# Nanobody substitutions against Profftella stringent starvation protein A

Target, stringent starvation protein A (glutathione S-transferase) from Profftella: MMVLYSGTTCPFSQRCRLVLFEKGMDFEIRDIDLFNKPDNIFRMNPYGQVPILVERDLILYESNIINEYIDERFPYPQLMSSDPLMRARARLMLLNFEKEIFIHLYMLENERNKTSIKGYKRAREEIRDRLITLAPLFLKNKYMLGDEFSMLDVVIAPLLWRLDYYGINLSKSASPLIKYAERIFSRPSYMESLTPAEKIMRK

Starting nanobody (VHH): QVQLQESGGGLVQAGGSLRLSCAASGNIFSKDAMGWYRQAPGKEREFVAGIEDGVTEFADSVKGRFTISRDNAKNTVYLQMNSLKPEDTAVYYCAALINVNLLSYWGQGTQVTVSS

Predicted complex (target, then binder):
Amino acid sequence: MMVLYSGTTCPFSQRCRLVLFEKGMDFEIRDIDLFNKPDNIFRMNPYGQVPILVERDLILYESNIINEYIDERFPYPQLMSSDPLMRARARLMLLNFEKEIFIHLYMLENERNKTSIKGYKRAREEIRDRLITLAPLFLKNKYMLGDEFSMLDVVIAPLLWRLDYYGINLSKSASPLIKYAERIFSRPSYMESLTPAEKIMRK
Amino acid sequence: QVQLQESGGGLVQAGGSLRLSCAASGNIFSKDAMGWYRQAPGKEREFVAGIEDGVTEFADSVKGRFTISRDNAKNTVYLQMNSLKPEDTAVYYCAALINVNLLSYWGQGTQVTVSS
Repeated sequence: MMVLYSGTTCPFSQRCRLVLFEKGMDFEIRDIDLFNKPDNIFRMNPYGQVPILVERDLILYESNIINEYIDERFPYPQLMSSDPLMRARARLMLLNFEKEIFIHLYMLENERNKTSIKGYKRAREEIRDRLITLAPLFLKNKYMLGDEFSMLDVVIAPLLWRLDYYGINLSKSASPLIKYAERIFSRPSYMESLTPAEKIMRK
Repeated sequence: QVQLQESGGGLVQAGGSLRLSCAASGNIFSKDAMGWYRQAPGKEREFVAGIEDGVTEFADSVKGRFTISRDNAKNTVYLQMNSLKPEDTAVYYCAALINVNLLSYWGQGTQVTVSS
């Protein structure tokens, strides 16, 4: 039995919930209050962060590490290519998204109750500017890597869901990106991956 | 590494035309996405027009007035802006998204001012 320790509103935890629902797995979610974490979280992950996956003797943390393990262990539907060249390219794309987009998302999540108005505003602007460059990609592609839903879509979807919640405004001219987001959100697994608190983050 | 340089901005009367150029240096290929974005005073930066592998897209506010083209030999993207309106006044930015690694790059911007 897999157990996912998952933050109620954590976008990185939602990545893992989404993969588990896409795989149709039987798993247990243990919901974690991000503002009052139990002591066992720190024993499993010394950095005190969720998500955490536990399966028998295995304890994993870091959402992308967790999700790659799940995809390798349960290959249907496949979210990362089995071809070594395509897999390496996808890993590089995931790394670049972490460095260019999700570092700023981490800032937004850690500083939500802080008074650093400049830092928060800059993080929103950086995310917006990166997201709007993706719009032309979806003139020809259904998903990030083509016609098939993949790990690239998994990592970005929780952010796209939360844009209003973070005060990130995309103009109507970003229509291809908005339509792409709606395609992801229409997946049954995506809706199942949302907690009640997350469902109200998008209007 | 990719560097983008916009040119062709300026002052023009309503109803006039301008042609913006975005010269790219570095490794950009025809399958990489390139586009134009703009930011008016006090507003968020918004998508204007994009081109990827010959396929184009436009914001609703500029459809029928603007066109985008790409010269792969010169590694340059053009935005032809016709029937300009005062609400088209903005700093116009070129951006590229590299298909194989999903890194994006921005130019420094060029000012377009449309007087009534």

The site is mostly helical. On the target, I132, L134, P136, L137 and L139 form a hydrophobic stretch, with charged R128 and D129 at one end and K140 at the other. The site also takes in M93, N96 and F97 on another helix, and loop residues M144 and S173. The nanobody meets it mainly through CDR2, CDR3 and the framework. Numbering runs sequentially along each chain rather than following an antibody scheme.

All structures and binding outcomes here are computer predictions, not measurements. Each mutant is built on the current lead, initially the starting nanobody, and compared with it.

## L102→M and S104→A

Predicted binding with L102→M and S104→A, both in CDR3, improves. M102 keeps leucine's contacts with target M93 and F97, trades M144 for L137, and adds a backbone hydrogen bond to R130. A104 stays against target T133 and also meets R130, while framework F47 gains target A135 and P136. A flexible methionine and a smaller neighbor may let the loop settle more closely. The pair becomes the current lead.

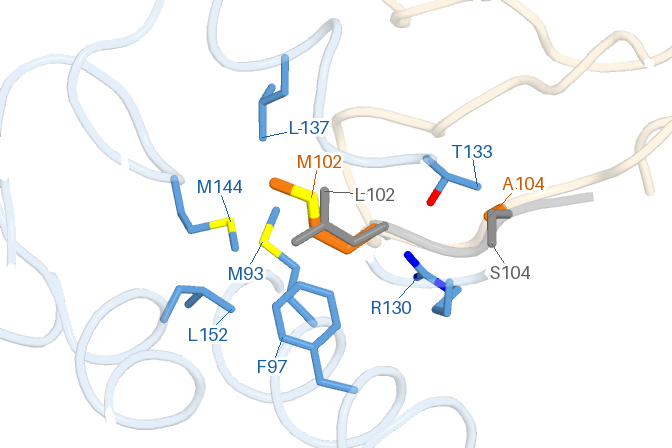
L102→M and S104→A near target M93, F97, R130, T133 and L137, with old side chains gray, new ones orange and target residues blue. Each close-up shows one of several predicted models, with close polar atoms joined by dashes; a bond that most other predictions lack is treated as absent in the text.

## A33→N and L97→F

The A33→N and L97→F substitutions sharply reduce predicted affinity. In the current lead, A33 in CDR1 rests on target P136, and L97 in CDR3 lies against target L134 and L137. The mutant cannot be placed reliably, so its contacts are unknown. Either a polar amide beside the proline or a bulky ring between the leucines could be responsible.

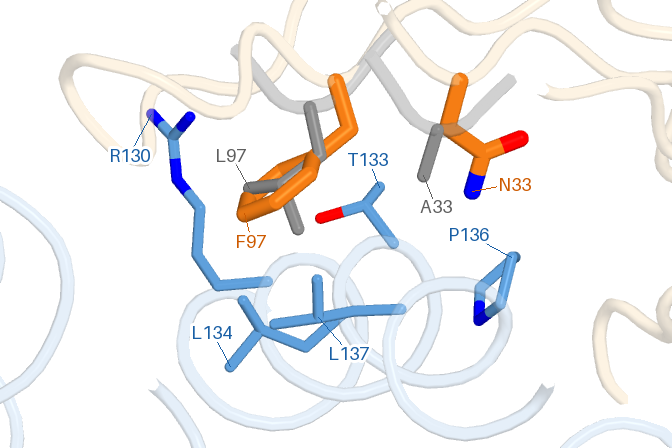
A33→N and L97→F with target L134, P136 and L137.

## V100→F and N101→I

When V100→F and N101→I are modeled in CDR3, the complex is strongly destabilized. F100, like the valine, only grazes target R89 and M93. I101 keeps the contact with target L92 and the backbone hydrogen bond to N96. These nearly unchanged contacts do not explain the loss, though both side chains may add greasy surface that the target leaves exposed.

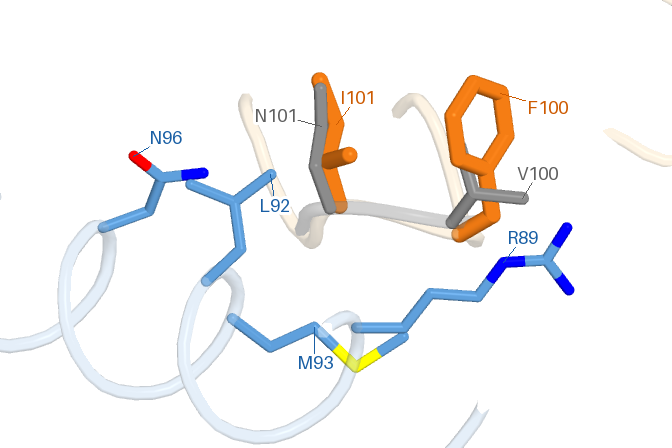
V100→F and N101→I with target R89, L92, M93 and N96.

## I51→Q and L97→Y

Against the current lead, the I51→Q and L97→Y mutant is predicted to bind far more weakly, with no dependable placement. I51 in CDR2 only brushes target P136 and L139, but often supports a nanobody's own core, where glutamine would fit poorly. Tyrosine again puts a ring where binder L97 meets target L134 and L137.

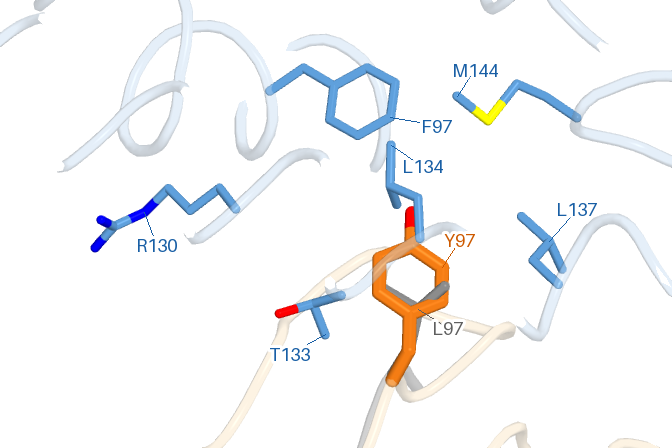
L97→Y with target F97, L134, L137 and M144.

## A33→L and N99→G

The A33→L and N99→G mutant shows much poorer predicted binding. L33 still touches target P136, while G99 in CDR3 loses a faint contact with L137. Elsewhere, binder F47 leaves target A135, binder E52 leaves L137, and binder D53 loses its salt bridge to K140. The larger leucine may prop the surfaces apart, or glycine may loosen the loop.

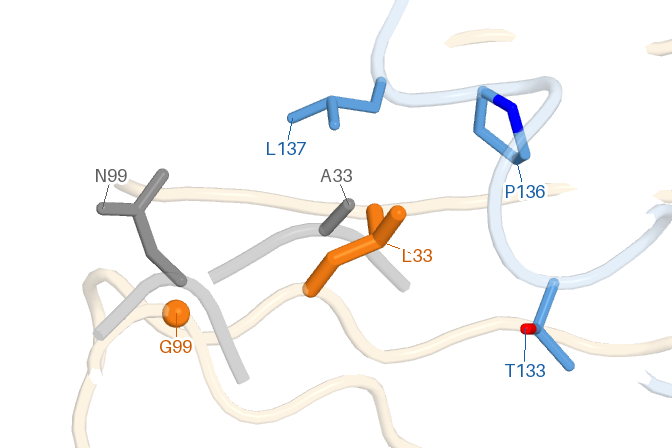
A33→L and N99→G with target T133, P136 and L137.

## G50→A and L97→F

For the G50→A and L97→F mutant, predicted affinity falls steeply, and no trustworthy binding geometry emerges. G50 in CDR2 sits at the edge of contact with target P136 and L139. An aromatic at binder position 97 has now accompanied this result with different partners, suggesting that the space by target L134 and L137 suits leucine better than a ring.

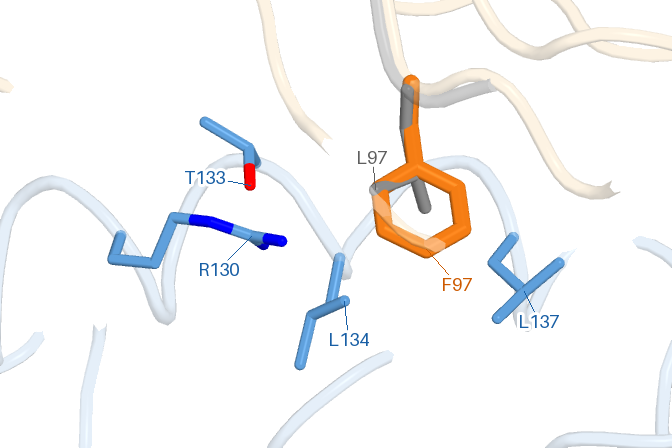
L97→F laid onto the earlier design's pose, with target T133, L134 and L137.

## N99→T and N101→T

Modeled binding with N99→T and N101→T improves. T99 remains on the fringe of target M93 and L137. T101 keeps the backbone hydrogen bond to target N96 and gives up L92. No new contact accounts for the gain, but threonine is polar and β-branched, so it may steady CDR3 while tolerating solvent. Both substitutions join the current lead.

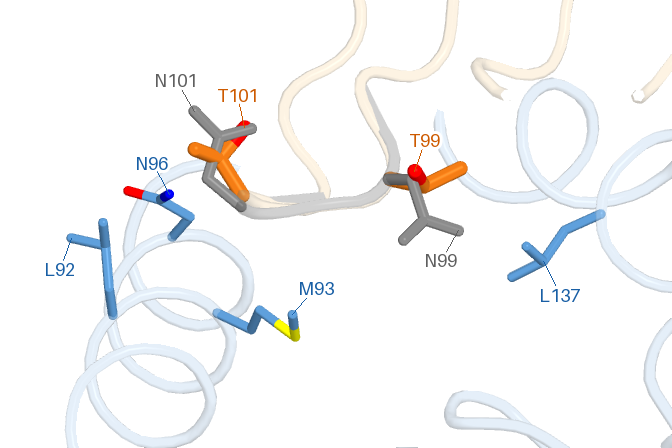
N99→T and N101→T with target L92, M93, N96 and L137.

## E57→K and L103→I

The E57→K and L103→I substitutions greatly reduce predicted affinity. K57 in CDR2 keeps target L139 but loses P176, while I103 in CDR3 still meets N96. Binder A33, F47 and D53 lose packing against target P136, A135 and K140, respectively, despite framework gains at D129 and N169. The charge reversal may be unwelcome near target K140, although isoleucine could also distort CDR3.

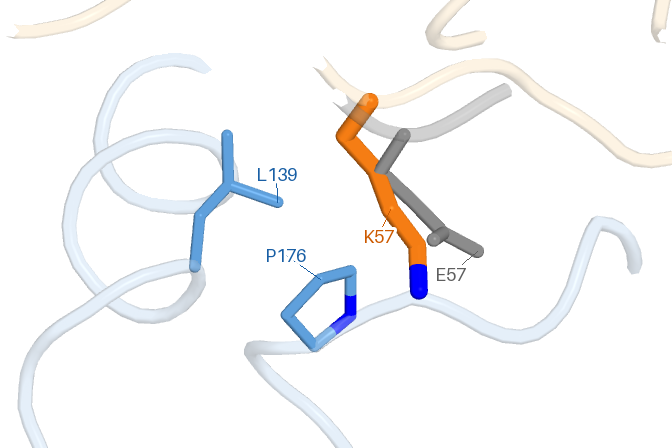
E57→K with target L139 and P176.

## A59→G and T99→E

When A59→G and T99→E are modeled, the complex is destabilized. Removing the methyl at CDR2 position 59 leaves only a glancing contact with target S173, although binder E46 gains a hydrogen bond to that serine. E99 presses closer to target L137 than threonine does, but a carboxylate is a poor partner for leucine, so the added contact may be a cost.

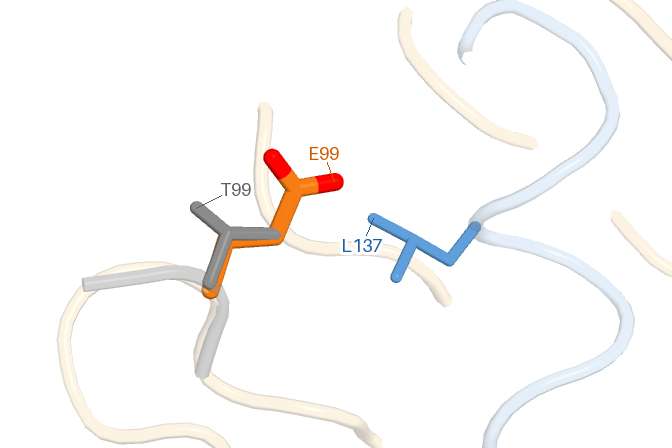
T99→E with target L137.

## T101→L and L103→E

The T101→L and L103→E mutant is predicted to bind much more weakly than the current lead. L101 regains target L92 and keeps the backbone bond to N96. Where binder L103 lies against target N96, glutamate only skims N96 and R130. Lost packing and a new charge near target E100 are plausible causes, and touching L92 does not make up the difference.

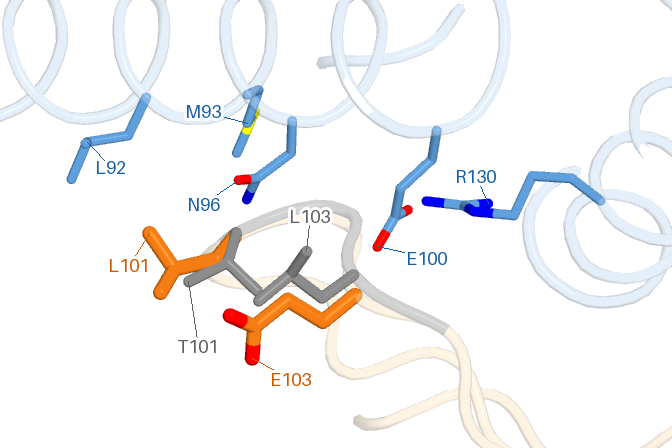
T101→L and L103→E with target L92, N96, E100 and R130.

## E52→I and V55→L

The E52→I and V55→L mutant shows far better predicted binding. In CDR2, E52 touches only target L137, whereas I52 spans L137, L139 and K140. L55 keeps valine's contacts with target L139 and K140. Replacing a charge with hydrocarbon probably suits these leucines and the lysine's aliphatic stem, though neither substitution is tested alone. This mutant becomes the current lead.

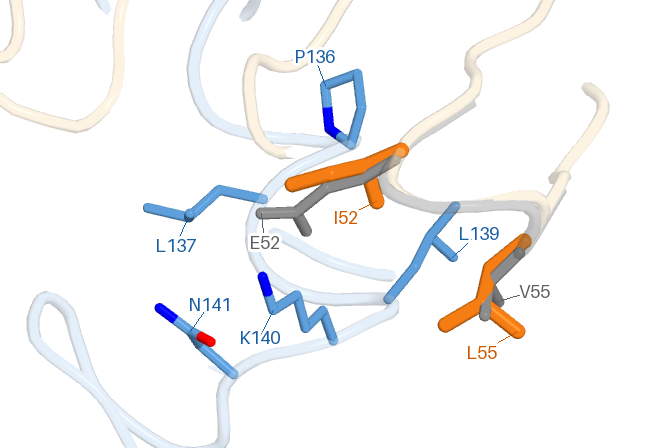
E52→I and V55→L with target L137, L139 and K140.

## D53→Y and L97→E

For D53→Y and L97→E, computed affinity drops sharply, and the nanobody finds no convincing position on the target. Tyrosine cannot replace the salt bridge from binder D53 to target K140, and glutamate would bring a charge against target L134 and L137. Either could be enough.

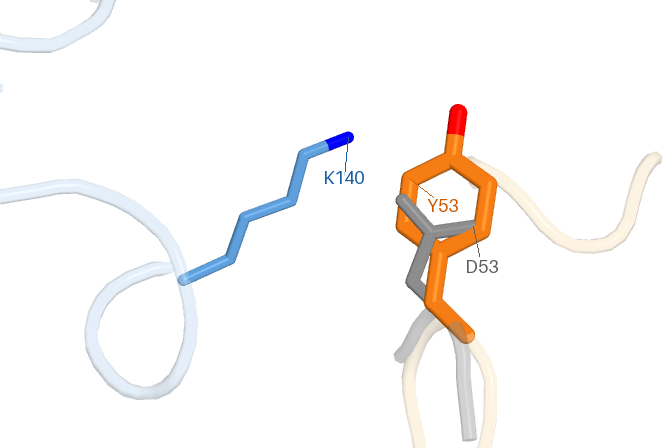
D53→Y laid onto the earlier design's pose, with target K140.

## I52→E and L55→H

Predicted binding with I52→E and L55→H worsens greatly. The restored glutamate again reaches only target L137, and H55 keeps K140 but loses L139. Framework F47 also loses target S173, including its backbone hydrogen bond, and A174. With both CDR2 positions withdrawn from L139, the result supports the idea that this patch favors nonpolar cover.

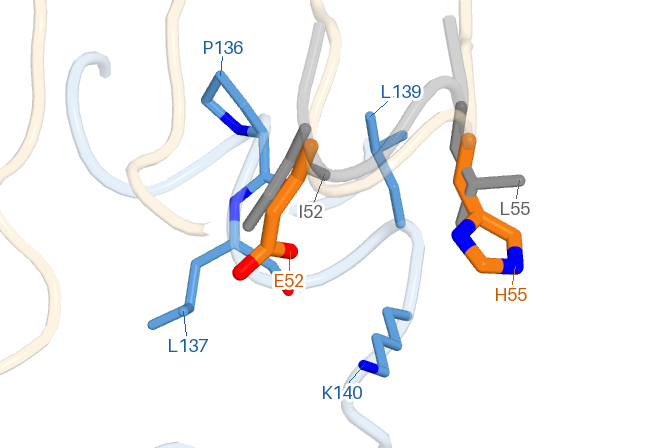
I52→E and L55→H with target L137, L139 and K140.

## G50→E and V100→E

The G50→E and V100→E substitutions reduce predicted affinity. Binder E50 now lies against target P136 and L139, while binder E100, like the valine, hardly reaches M93. The framework contacts shift, with R45 gaining a salt bridge to target D129 but losing I132, and F47 losing A135. Position 50 can hold a side chain, but a charge against nonpolar residues is probably costly.

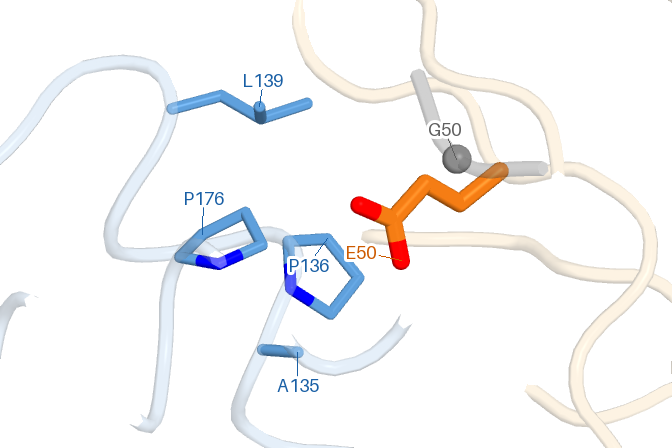
G50→E with target A135, P136, L139 and P176.

## L55→Y and L97→R

When L55→Y and L97→R are modeled, the complex is severely destabilized and its arrangement is uncertain. Tyrosine may be too bulky where binder L55 meets target L139 and K140. Arginine brings both length and charge to target L134 and L137, extending the pattern seen whenever binder L97 is replaced.

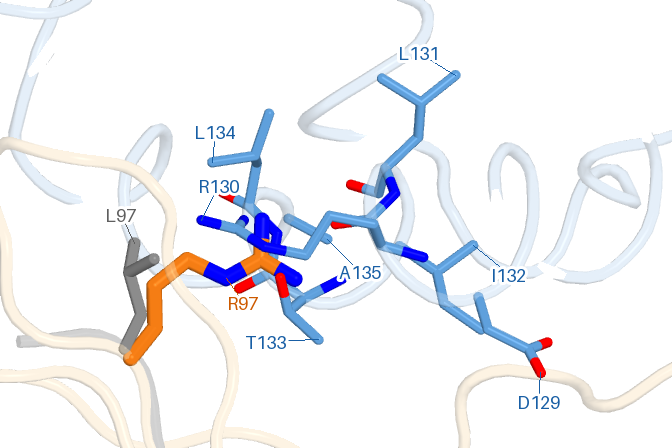
L97→R laid onto the earlier design's pose, with target R130, T133 and L134.

## G50→R and T101→N

Relative to the current lead, the G50→R and T101→N mutant is expected to bind far more weakly, and no credible complex forms in the model. Asparagine at binder position 101 supports the backbone bond to target N96 in earlier designs. Suspicion therefore falls mainly on arginine, which would crowd a long, charged chain beside target P136 and L139.

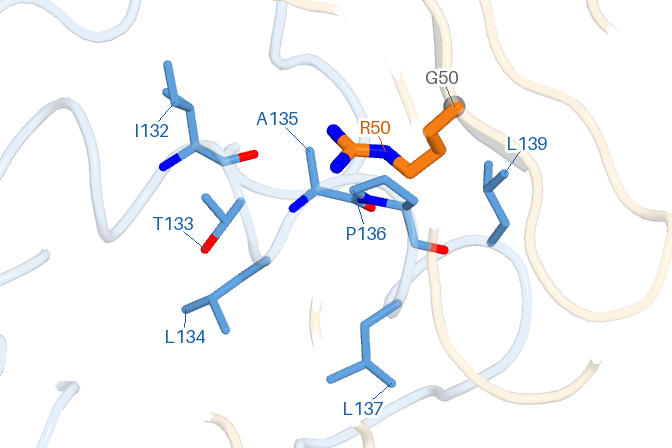
G50→R laid onto the earlier design's pose, with target A135, P136 and L139.

## The resulting design

The best design overall carries E52→I, V55→L, N99→T, N101→T, L102→M and S104→A. It is predicted to bind far better than the starting nanobody, with a confidently modeled interface.

Final sequence: QVQLQESGGGLVQAGGSLRLSCAASGNIFSKDAMGWYRQAPGKEREFVAGIIDGLTEFADSVKGRFTISRDNAKNTVYLQMNSLKPEDTAVYYCAALITVTMLAYWGQGTQVTVSS

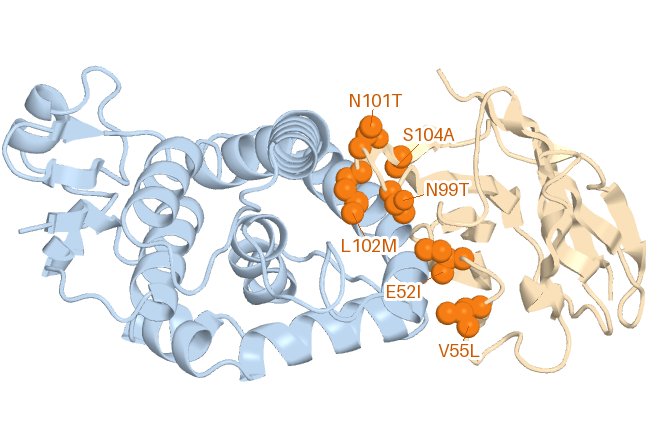
The whole final complex, with the target pale blue, the binder pale orange and side chains that differ from the start as orange spheres.

## What this target wants from a binder

The predictions favor aliphatic side chains over target L134, P136, L137 and L139, with the caveat that every substitution is tested as part of a pair. On the binder, that means leucine at 97, isoleucine at 52 and leucine at 55, with small A33 and G50 beside the target's proline. Acidic D53 pairs with target K140, and E57 lies against L139 and P176.

In CDR3, the favored combination is M102 against target M93, F97, L137 and M144, with L103 against N96 and E100, and A104 against R130 and T133. Threonines suit peripheral binder positions 99 and 101, and the hydrogen bond from 101 to target N96 comes from the backbone. The framework also carries the interface: Y37, R45 and W106 gather around target I132, E44 pairs with R128, and F47 spans A135, P136, S173 and A174.

The models argue against rings or charges at binder position 97, charges at 50, polar residues at 52 and 55, and larger residues at 33. Added hydrophobic bulk at binder positions 100 and 101 shows no benefit, and extra contact appears to help only when its chemistry matches the target surface.